Nanobody mutations against a YCII-related domain-containing protein

Target, a YCII-related domain-containing protein from Pseudomonadota: MKYYLCKYIPPRADFLPTMSSDERTWMQQHGAYMDDLLEKGVIVAHGPVMDPAGGYGVSLYQIADDGDIAAYTSQDPIVKNGAGHYEHYPMLQLHSRG

Starting nanobody, numbered sequentially along the chain: EVQLVESGGGLVQPGGSLRLSCAASGVTGNVIAMGWFRQAPGKGREFVATHSGVGDVSRTNYADSVKGRFTISRDNAGNSVYLQMNSLRAEDTAVYYCLFIALRTGKSYEFLHYWGQGTQVTVSS

Modelled complex:
């Protein structure tokens, strides 16, 4: 298994207060996608993070050694609709309760 | 029932100041951001300012047209947001709406937007 910290970066710093109705729908679809990956064991945790720079989404992946992280993150509905992008960071270890 | 009540609007001369207030009640979930938008006659609603914060982390954002003139703040209880408007100009004339954003517990990434009914600001000589 290999592990990634993935950050979903919103398209702008004021994204949450300025979301259009389409962007709100895509955010809900993003949440559903994260919940599906969690149920399948592809990620072990996810959640929105507030920080001084504007916030991001975090997800912690565990995938097969020959897996492609971009194959998962490119399928996120919010990215497919053009609202933001991902950064992927290899993790040296991942410890979780489950 | 969620209720947001704006106050502090009115008529003011160019160069003058106003302070807007918005008090919220009945908001469910975790309030993560508060803000102000405005709508001038014949225009769409435009972003003015936001204050986002959870715990000891906070961030303010301003539209370029108001930077250096407007200041957003909130009370420590998180039920009120304020907009101090200085050096007012005719183009600041609009109905100002407050916004509260809450993250709904129990459903992933459901951000709830609560809007006030608006308060009129008129900048005229």
């Amino acid at each position: 298994m290999k592990y990634y910290l993935c950050k979903y970066i919103p398209p702008r710093a004021d994204f949450l207060p300025t979301m259009s109705s389409d962007e709100r729908t895509w955010m809900q679809q993003h949440g559903a996608y994260m919940d599906d990956l969690l149920e399948k064991g592809v990620i072990v945790a996810h959640g929105p993070v507030m920080d001084p720079a504007g916030g991001y989404g975090v997800s912690l992946y565990q995938i097969a050694d020959d897996g492609d992280i971009a194959a998962y993150t490119s399928q996120d509905p919010i990215v497919k609709n053009g609202a933001g992008h991902y950064e992927h960071y290899p993790m040296l270890q991942l410890h979780s309760r489950g | 029932e969620v209720q947001l009540v704006e106050s502090g609007g009115g008529l003011v001369q160019p160069g003058g100041s106003l302070r807007l207030s918005c008090a919220a009640s009945g908001v469910t979930g975790n309030v993560i951001a508060m803000g102000w938008f405005r709508q001038a006659p014949g225009k769409g609603r435009e972003f003015v300012a936001t204050h986002s914060g959870v715990g000891d982390v906070s961030r303010t954002n301003y539209a370029d047209s108001v930077k250096g003139r407007f200041t957003i703040s909130r009370d420590n209880a998180g039920n009120s947001v304020y907009l101090q408007m200085n050096s007012l100009r005719a183009e600041d004339t609009a109905v100002y709406y407050c916004l509260f954003i809450a993250l709904r517990t129990g459903k992933s990434y459901e951000f709830l937007h609560y809007w006030g009914q608006g308060t009129q600001v008129t900048v005229s000589s």

All structures and binding outcomes here are predictions from modelled interfaces, not measurements.

Step 1. The model suggested that Y109W, in CDR3, raised affinity. Tyr109 had lain against target Met27, His30, Gly31, Met34, His46, Gly47 and Pro48. Trp109 kept the hydrogen bond to His46, gave up Met34 and a bond to the Gly47 backbone, and reached target Gly57. The larger ring probably covered this glycine-rich surface better. This variant became the baseline.

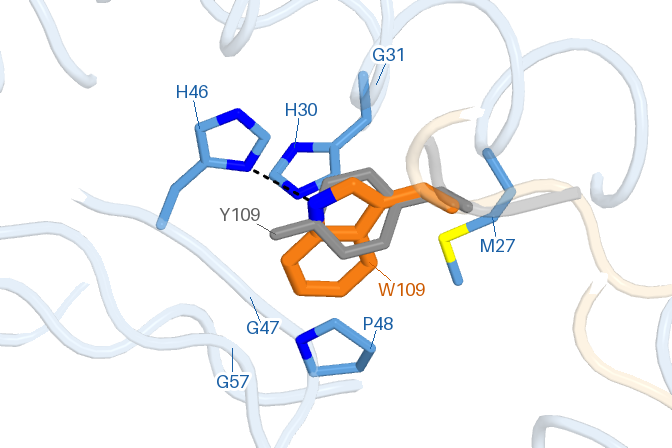
Y109W, old side chain gray and new orange, with target Met27, His30, His46, Pro48 and Gly57 in blue. Only one of the repeated predictions is pictured each time, with dashes for its possible hydrogen bonds; some don't hold up in repeat predictions, and the text doesn't count them.

Step 2. V54A, in CDR2, was logged as likely on par with the baseline. Val54 had only grazed target Met50, and alanine rested against the same residue, so the extra methyl groups seemed dispensable. Valine stayed.

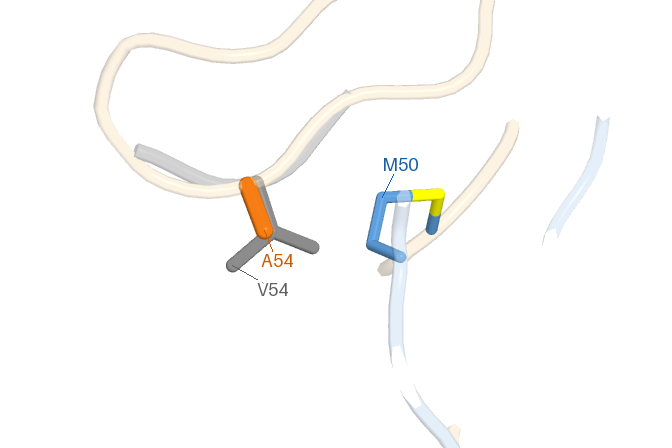
V54A beside target Met50.

Step 3. Set against the baseline, S108T+F111L was predicted to bind far more weakly. In CDR3, Ser108 had touched target Gly31 and hydrogen-bonded to Asp35, while Phe111 had covered target Leu16, Met27 and Pro48. The variant could not be placed reliably, so no new contacts explained the loss. It was dropped.

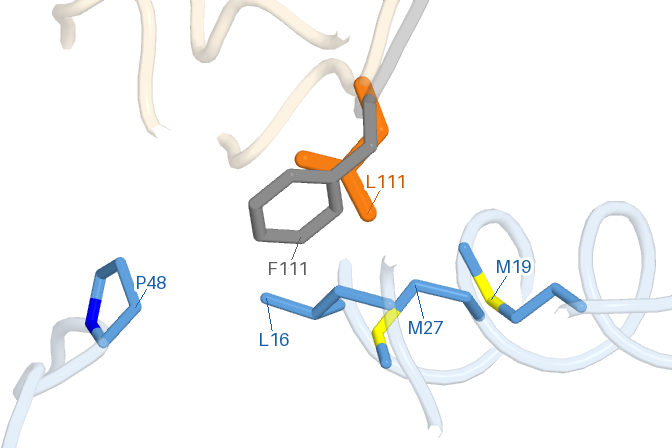
F111L with target Leu16, Met19, Met27 and Pro48.

Step 4. V54M+S108F left modelled affinity much lower and was discarded. Met54 found no lasting partner. Phe108 met target His46 in place of Gly31 and Asp35. Losing serine's hydrogen-bonding hydroxyl was a plausible cost, although the two mutations were not separated.

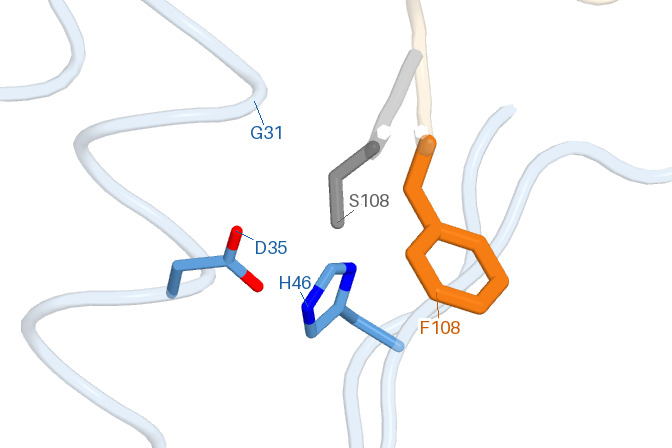
S108F with target Gly31, Asp35 and His46.

Step 5. L99K+S108E, both in CDR3, came out as likely far looser than the baseline and was rejected. Lys99 traded leucine's nonpolar contact with target Pro17 for a bond to its backbone. Glu108 bonded to target Asp35 through its own backbone but brought two negative charges together, probably causing repulsion. Binder His113 also lost its bond to the target Leu16 backbone.

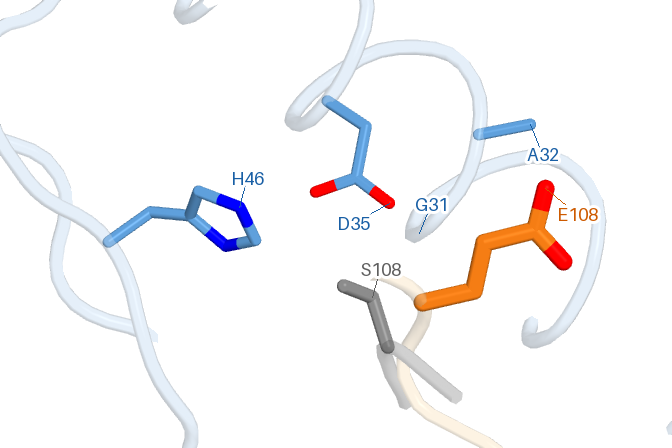
S108E with target Gly31, Ala32, Asp35 and His46.

Step 6. For W109L+H113Q, computed binding was far inferior to the baseline. Of tryptophan's broad footprint, Leu109 retained only target Pro48. Gln113, also in CDR3, stayed against target Arg24 but lost Pro17 and the Leu16 backbone bond. Gains elsewhere, including a bond from binder Asn61 to target Asp14, evidently did not compensate. Neither mutation was kept.

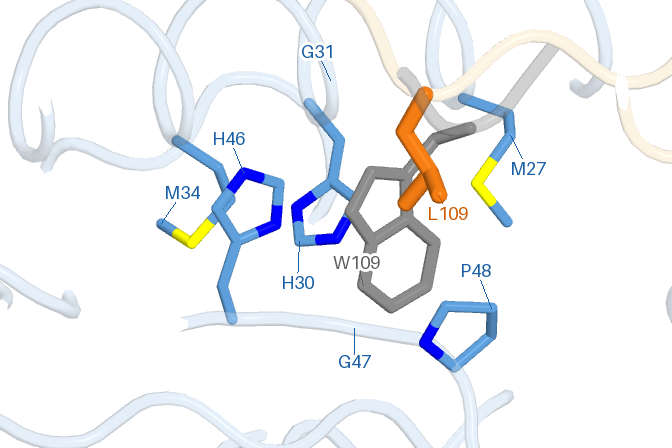
W109L with target Met27, His30, His46 and Pro48.

Step 7. With A33L+S52E, the model indicated higher affinity. Ala33 in CDR1 had made no stable contact, whereas the longer leucine reached target Pro17. In CDR2, Ser52 had rested on target Met50, and Glu52 only brushed Met50 and Leu16. Binder Ile32 left target Met50, binder Val57 left target Asp51, and binder Arg59 lost its bond to the target Pro52 backbone. New hydrophobic packing may have outweighed these losses, though neither mutation was tested alone. Both entered the baseline.

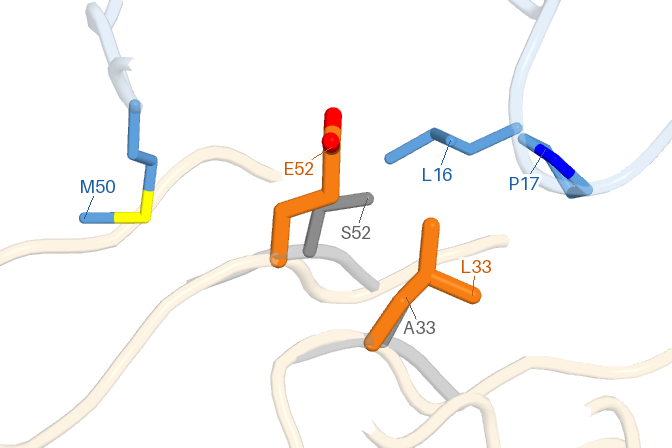
A33L+S52E with target Leu16, Pro17 and Met50.

Step 8. V54Q+W109F was recorded as likely much looser and was set aside. Gln54 settled against target Met50. Phe109 kept most of tryptophan's neighbours but missed target Gly57 and had no polar group to bond with His46, hinting that an aromatic ring alone was insufficient.

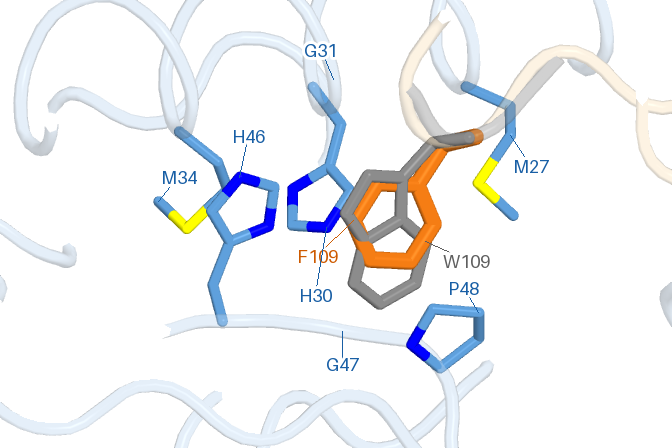
W109F with target Met27, His30, His46 and Pro48.

Step 9. Compared with the baseline, R59G+I101F gave far poorer predicted binding and was dropped. Gly59 removed a CDR2 contact with target Pro52 and may have loosened the loop. Phe101, in CDR3, touched target Leu16 and Pro17 as isoleucine had. Binder Thr50 and Val57, however, lost target Pro17 and Met50, respectively.

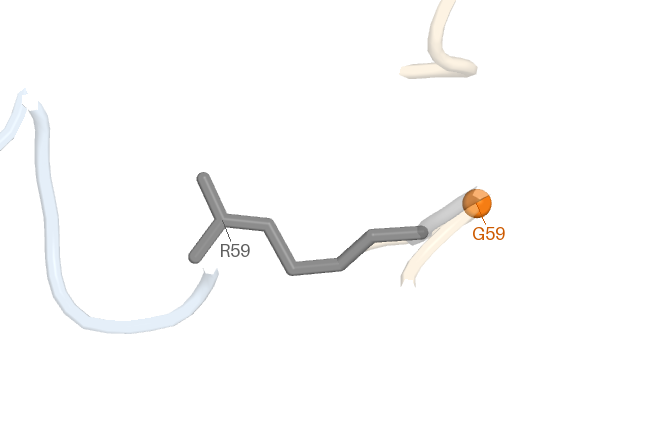
R59G, with the old binder laid onto the new pose and no target residue near enough to draw.

Step 10. The model suggested that R59Y+I101V increased affinity. Where Arg59 had touched only target Pro52, Tyr59 spread across Met50, Asp51 and Pro52, a loop whose methionine and proline plausibly suited a flat ring. The smaller Val101 kept target Leu16 and released Pro17. Binder Ile32 and Leu33 now also reached Leu16, and binder Glu110 met target Gln28. The pair joined the baseline, its individual contributions unresolved.

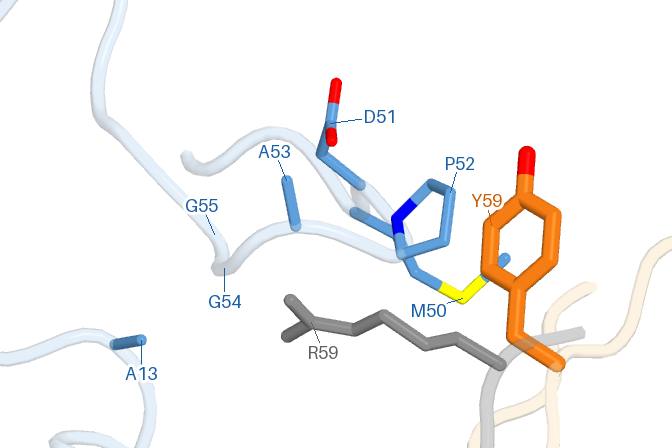
R59Y with target Met50, Asp51, Pro52 and their neighbours.

Step 11. T50E+F111L was logged as likely looser than the baseline and was not kept. Thr50 in CDR2 had sat against target Pro17, which the charged glutamate scarcely reached. Leu111 held target Leu16 and Met19 but lacked phenylalanine's reach to Met27 and Pro48. Either loss of packing could have mattered.

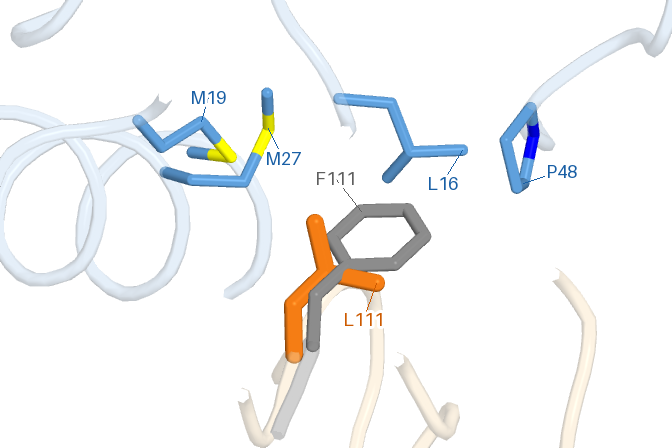
F111L beside target Leu16, Met19, Met27 and Pro48.

Step 12. Set against the baseline, E110H+F111M was indistinguishable in predicted binding. In CDR3, His110 kept the contact with target Gln28 and added a hydrogen bond. Met111 retained target Leu16, Met19 and Met27 but lost Pro48. The gain and loss may have cancelled, and the baseline stood.

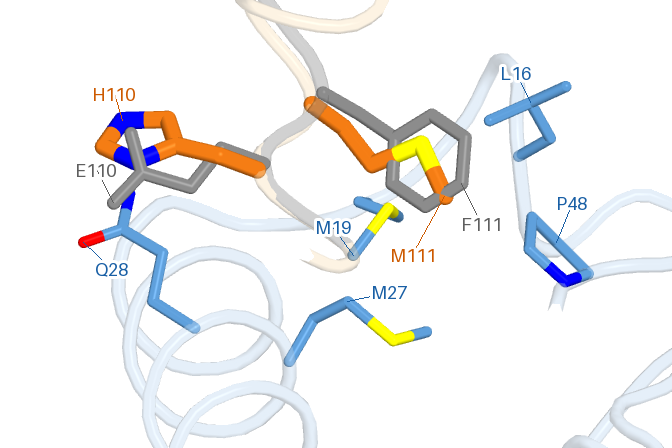
E110H+F111M with target Leu16, Met19, Met27, Gln28 and Pro48.

Step 13. The reversion W109Y lowered modelled affinity. Tyrosine recovered target Met34 and the Gly47 backbone bond but lost Gly57, and binder Phe111 slipped off target Pro48. As in the first step, ring shape seemed to matter more than an extra hydrogen bond. Tryptophan stayed.

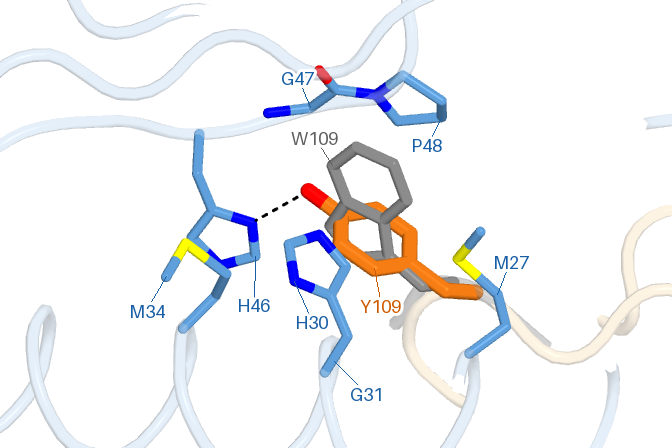
W109Y with target Met27, Met34, His46, Gly47 and Pro48.

Step 14. E110S+F111Q came out as likely looser and was discarded. The short Ser110 only skimmed target Gln28. Gln111 kept target Leu16 and Met19 but lost Met27 and Pro48, and its polar amide was probably a poor match for that hydrophobic patch.

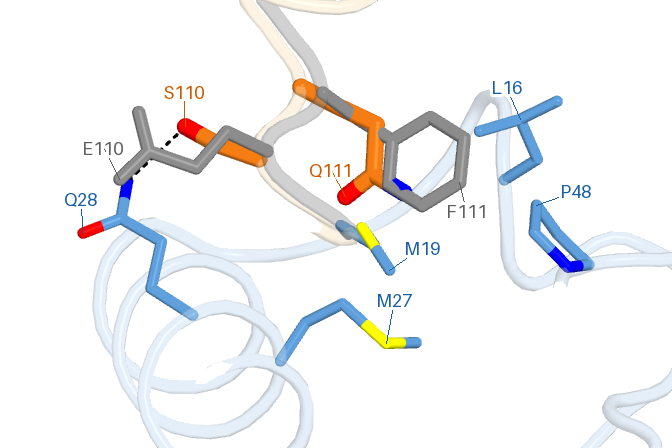
E110S+F111Q with target Leu16, Met19, Met27, Gln28 and Pro48.

Step 15. For W109A, computed binding was inferior to the baseline, which remained unchanged. Alanine touched only target Met27, surrendering the His46 bond and the rest of the ring's packing. The contacts did not explain why so deep a cut fared broadly like the return to tyrosine.

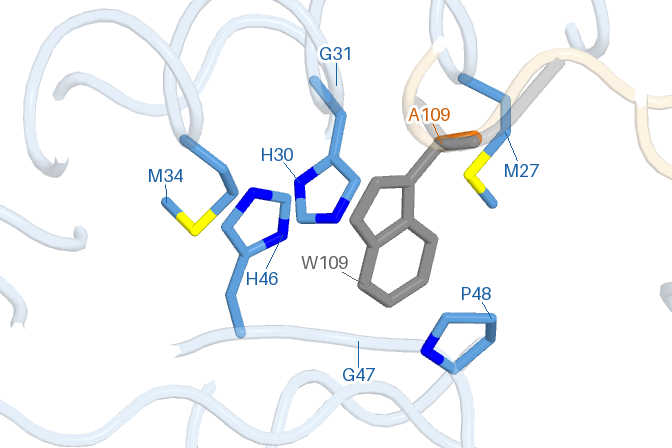
W109A with target Met27, His30, His46 and Pro48.

Step 16. S108N+W109F left predicted affinity far lower and was rejected. Asn108 lost target Gly31 and hardly reached Asp35. Phe109 bonded to Asp35 through its backbone but lost target His30, Gly47, Gly57 and the His46 bond. Disturbing both neighbouring hydrogen bonds may have compounded the cost.

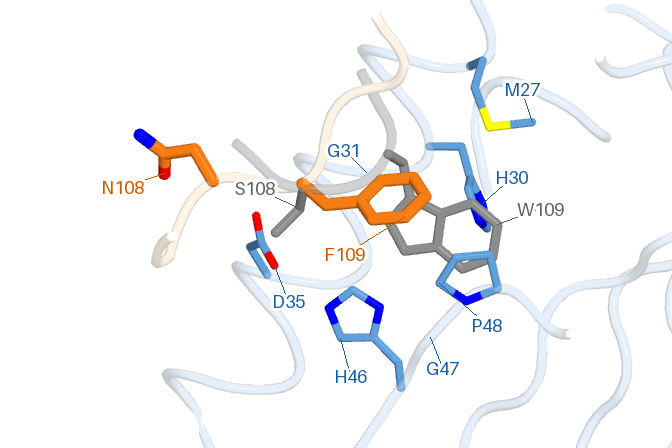
S108N+W109F with target Met27, Gly31, Asp35, His46 and Pro48.

Step 17. T50E+H113R was recorded as likely looser and was dropped. Glu50 again made only marginal contact with target Pro17. Arg113 exchanged histidine's bond to the target Leu16 backbone for bonds to the Pro17 and Met19 backbones, but placed its positive charge near target Arg24, a probable penalty. Binder Ile32, Leu33 and Val101 all lost target Leu16.

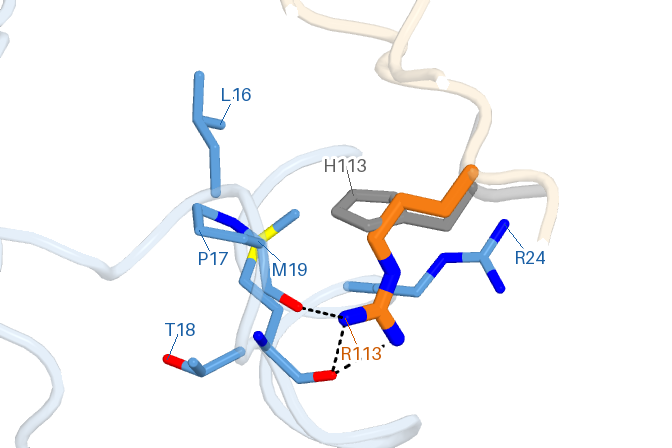
H113R with target Leu16, Pro17, Thr18, Met19 and Arg24.

Step 18. Compared with the baseline, E110K+F111H was predicted to bind far more weakly and was not kept. Lys110 still touched target Gln28, and the more polar His111 lost only target Pro48. The wider changes may have mattered more: binder Ser108 lost target Gly31 and its Asp35 bond, and binder Val57 left target Met50.

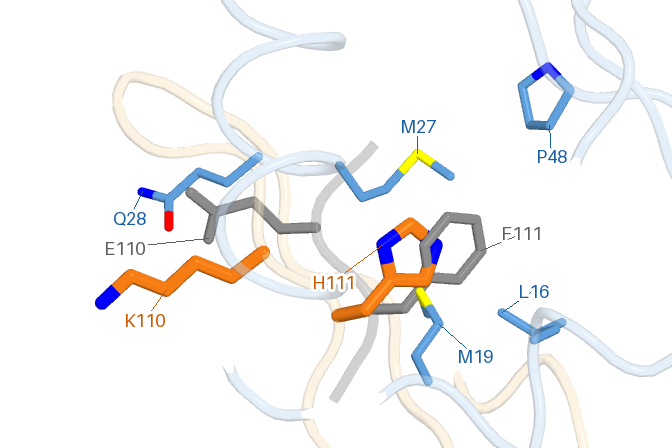
E110K+F111H with target Leu16, Met19, Met27, Gln28 and Pro48.

The best design was the baseline from step 10, carrying A33L+S52E+R59Y+I101V+Y109W. It was predicted to bind far better than the starting nanobody, with a confidently modelled interface.

Final sequence: EVQLVESGGGLVQPGGSLRLSCAASGVTGNVILMGWFRQAPGKGREFVATHEGVGDVSYTNYADSVKGRFTISRDNAGNSVYLQMNSLRAEDTAVYYCLFVALRTGKSWEFLHYWGQGTQVTVSS

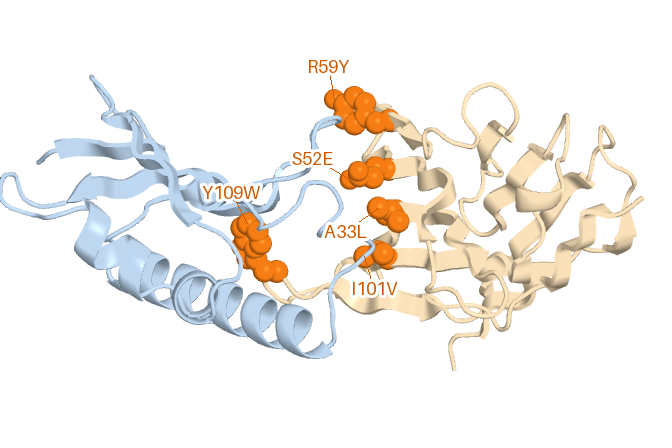
The final complex, target pale blue and binder pale orange, with side chains that differ from the start as orange spheres.

Overall, the predictions favored a CDR3 built around binder Trp109, a broad ring that covered the target from Met27 and Gly31 to Pro48 and Gly57 while bonding to His46. It was the only residue whose advantage was isolated by single mutations. Paired mutations pointed to a small hydrogen-bond donor at binder position 108 facing target Asp35, a large hydrophobe at 111, preferably phenylalanine or possibly methionine, and histidine at 113 for the target Leu16 backbone. They also favored aliphatic side chains at binder positions 33, 99 and 101 around target Leu16 and Pro17, with binder Thr50 alongside, and tyrosine at 59 along the target loop from Met50 to Pro52. Binder position 54 tolerated alanine. Designs fared worse in the model when they shrank the ring at 109, put polar residues at 111, enlarged 108, or placed like charges beside target Asp35 or Arg24.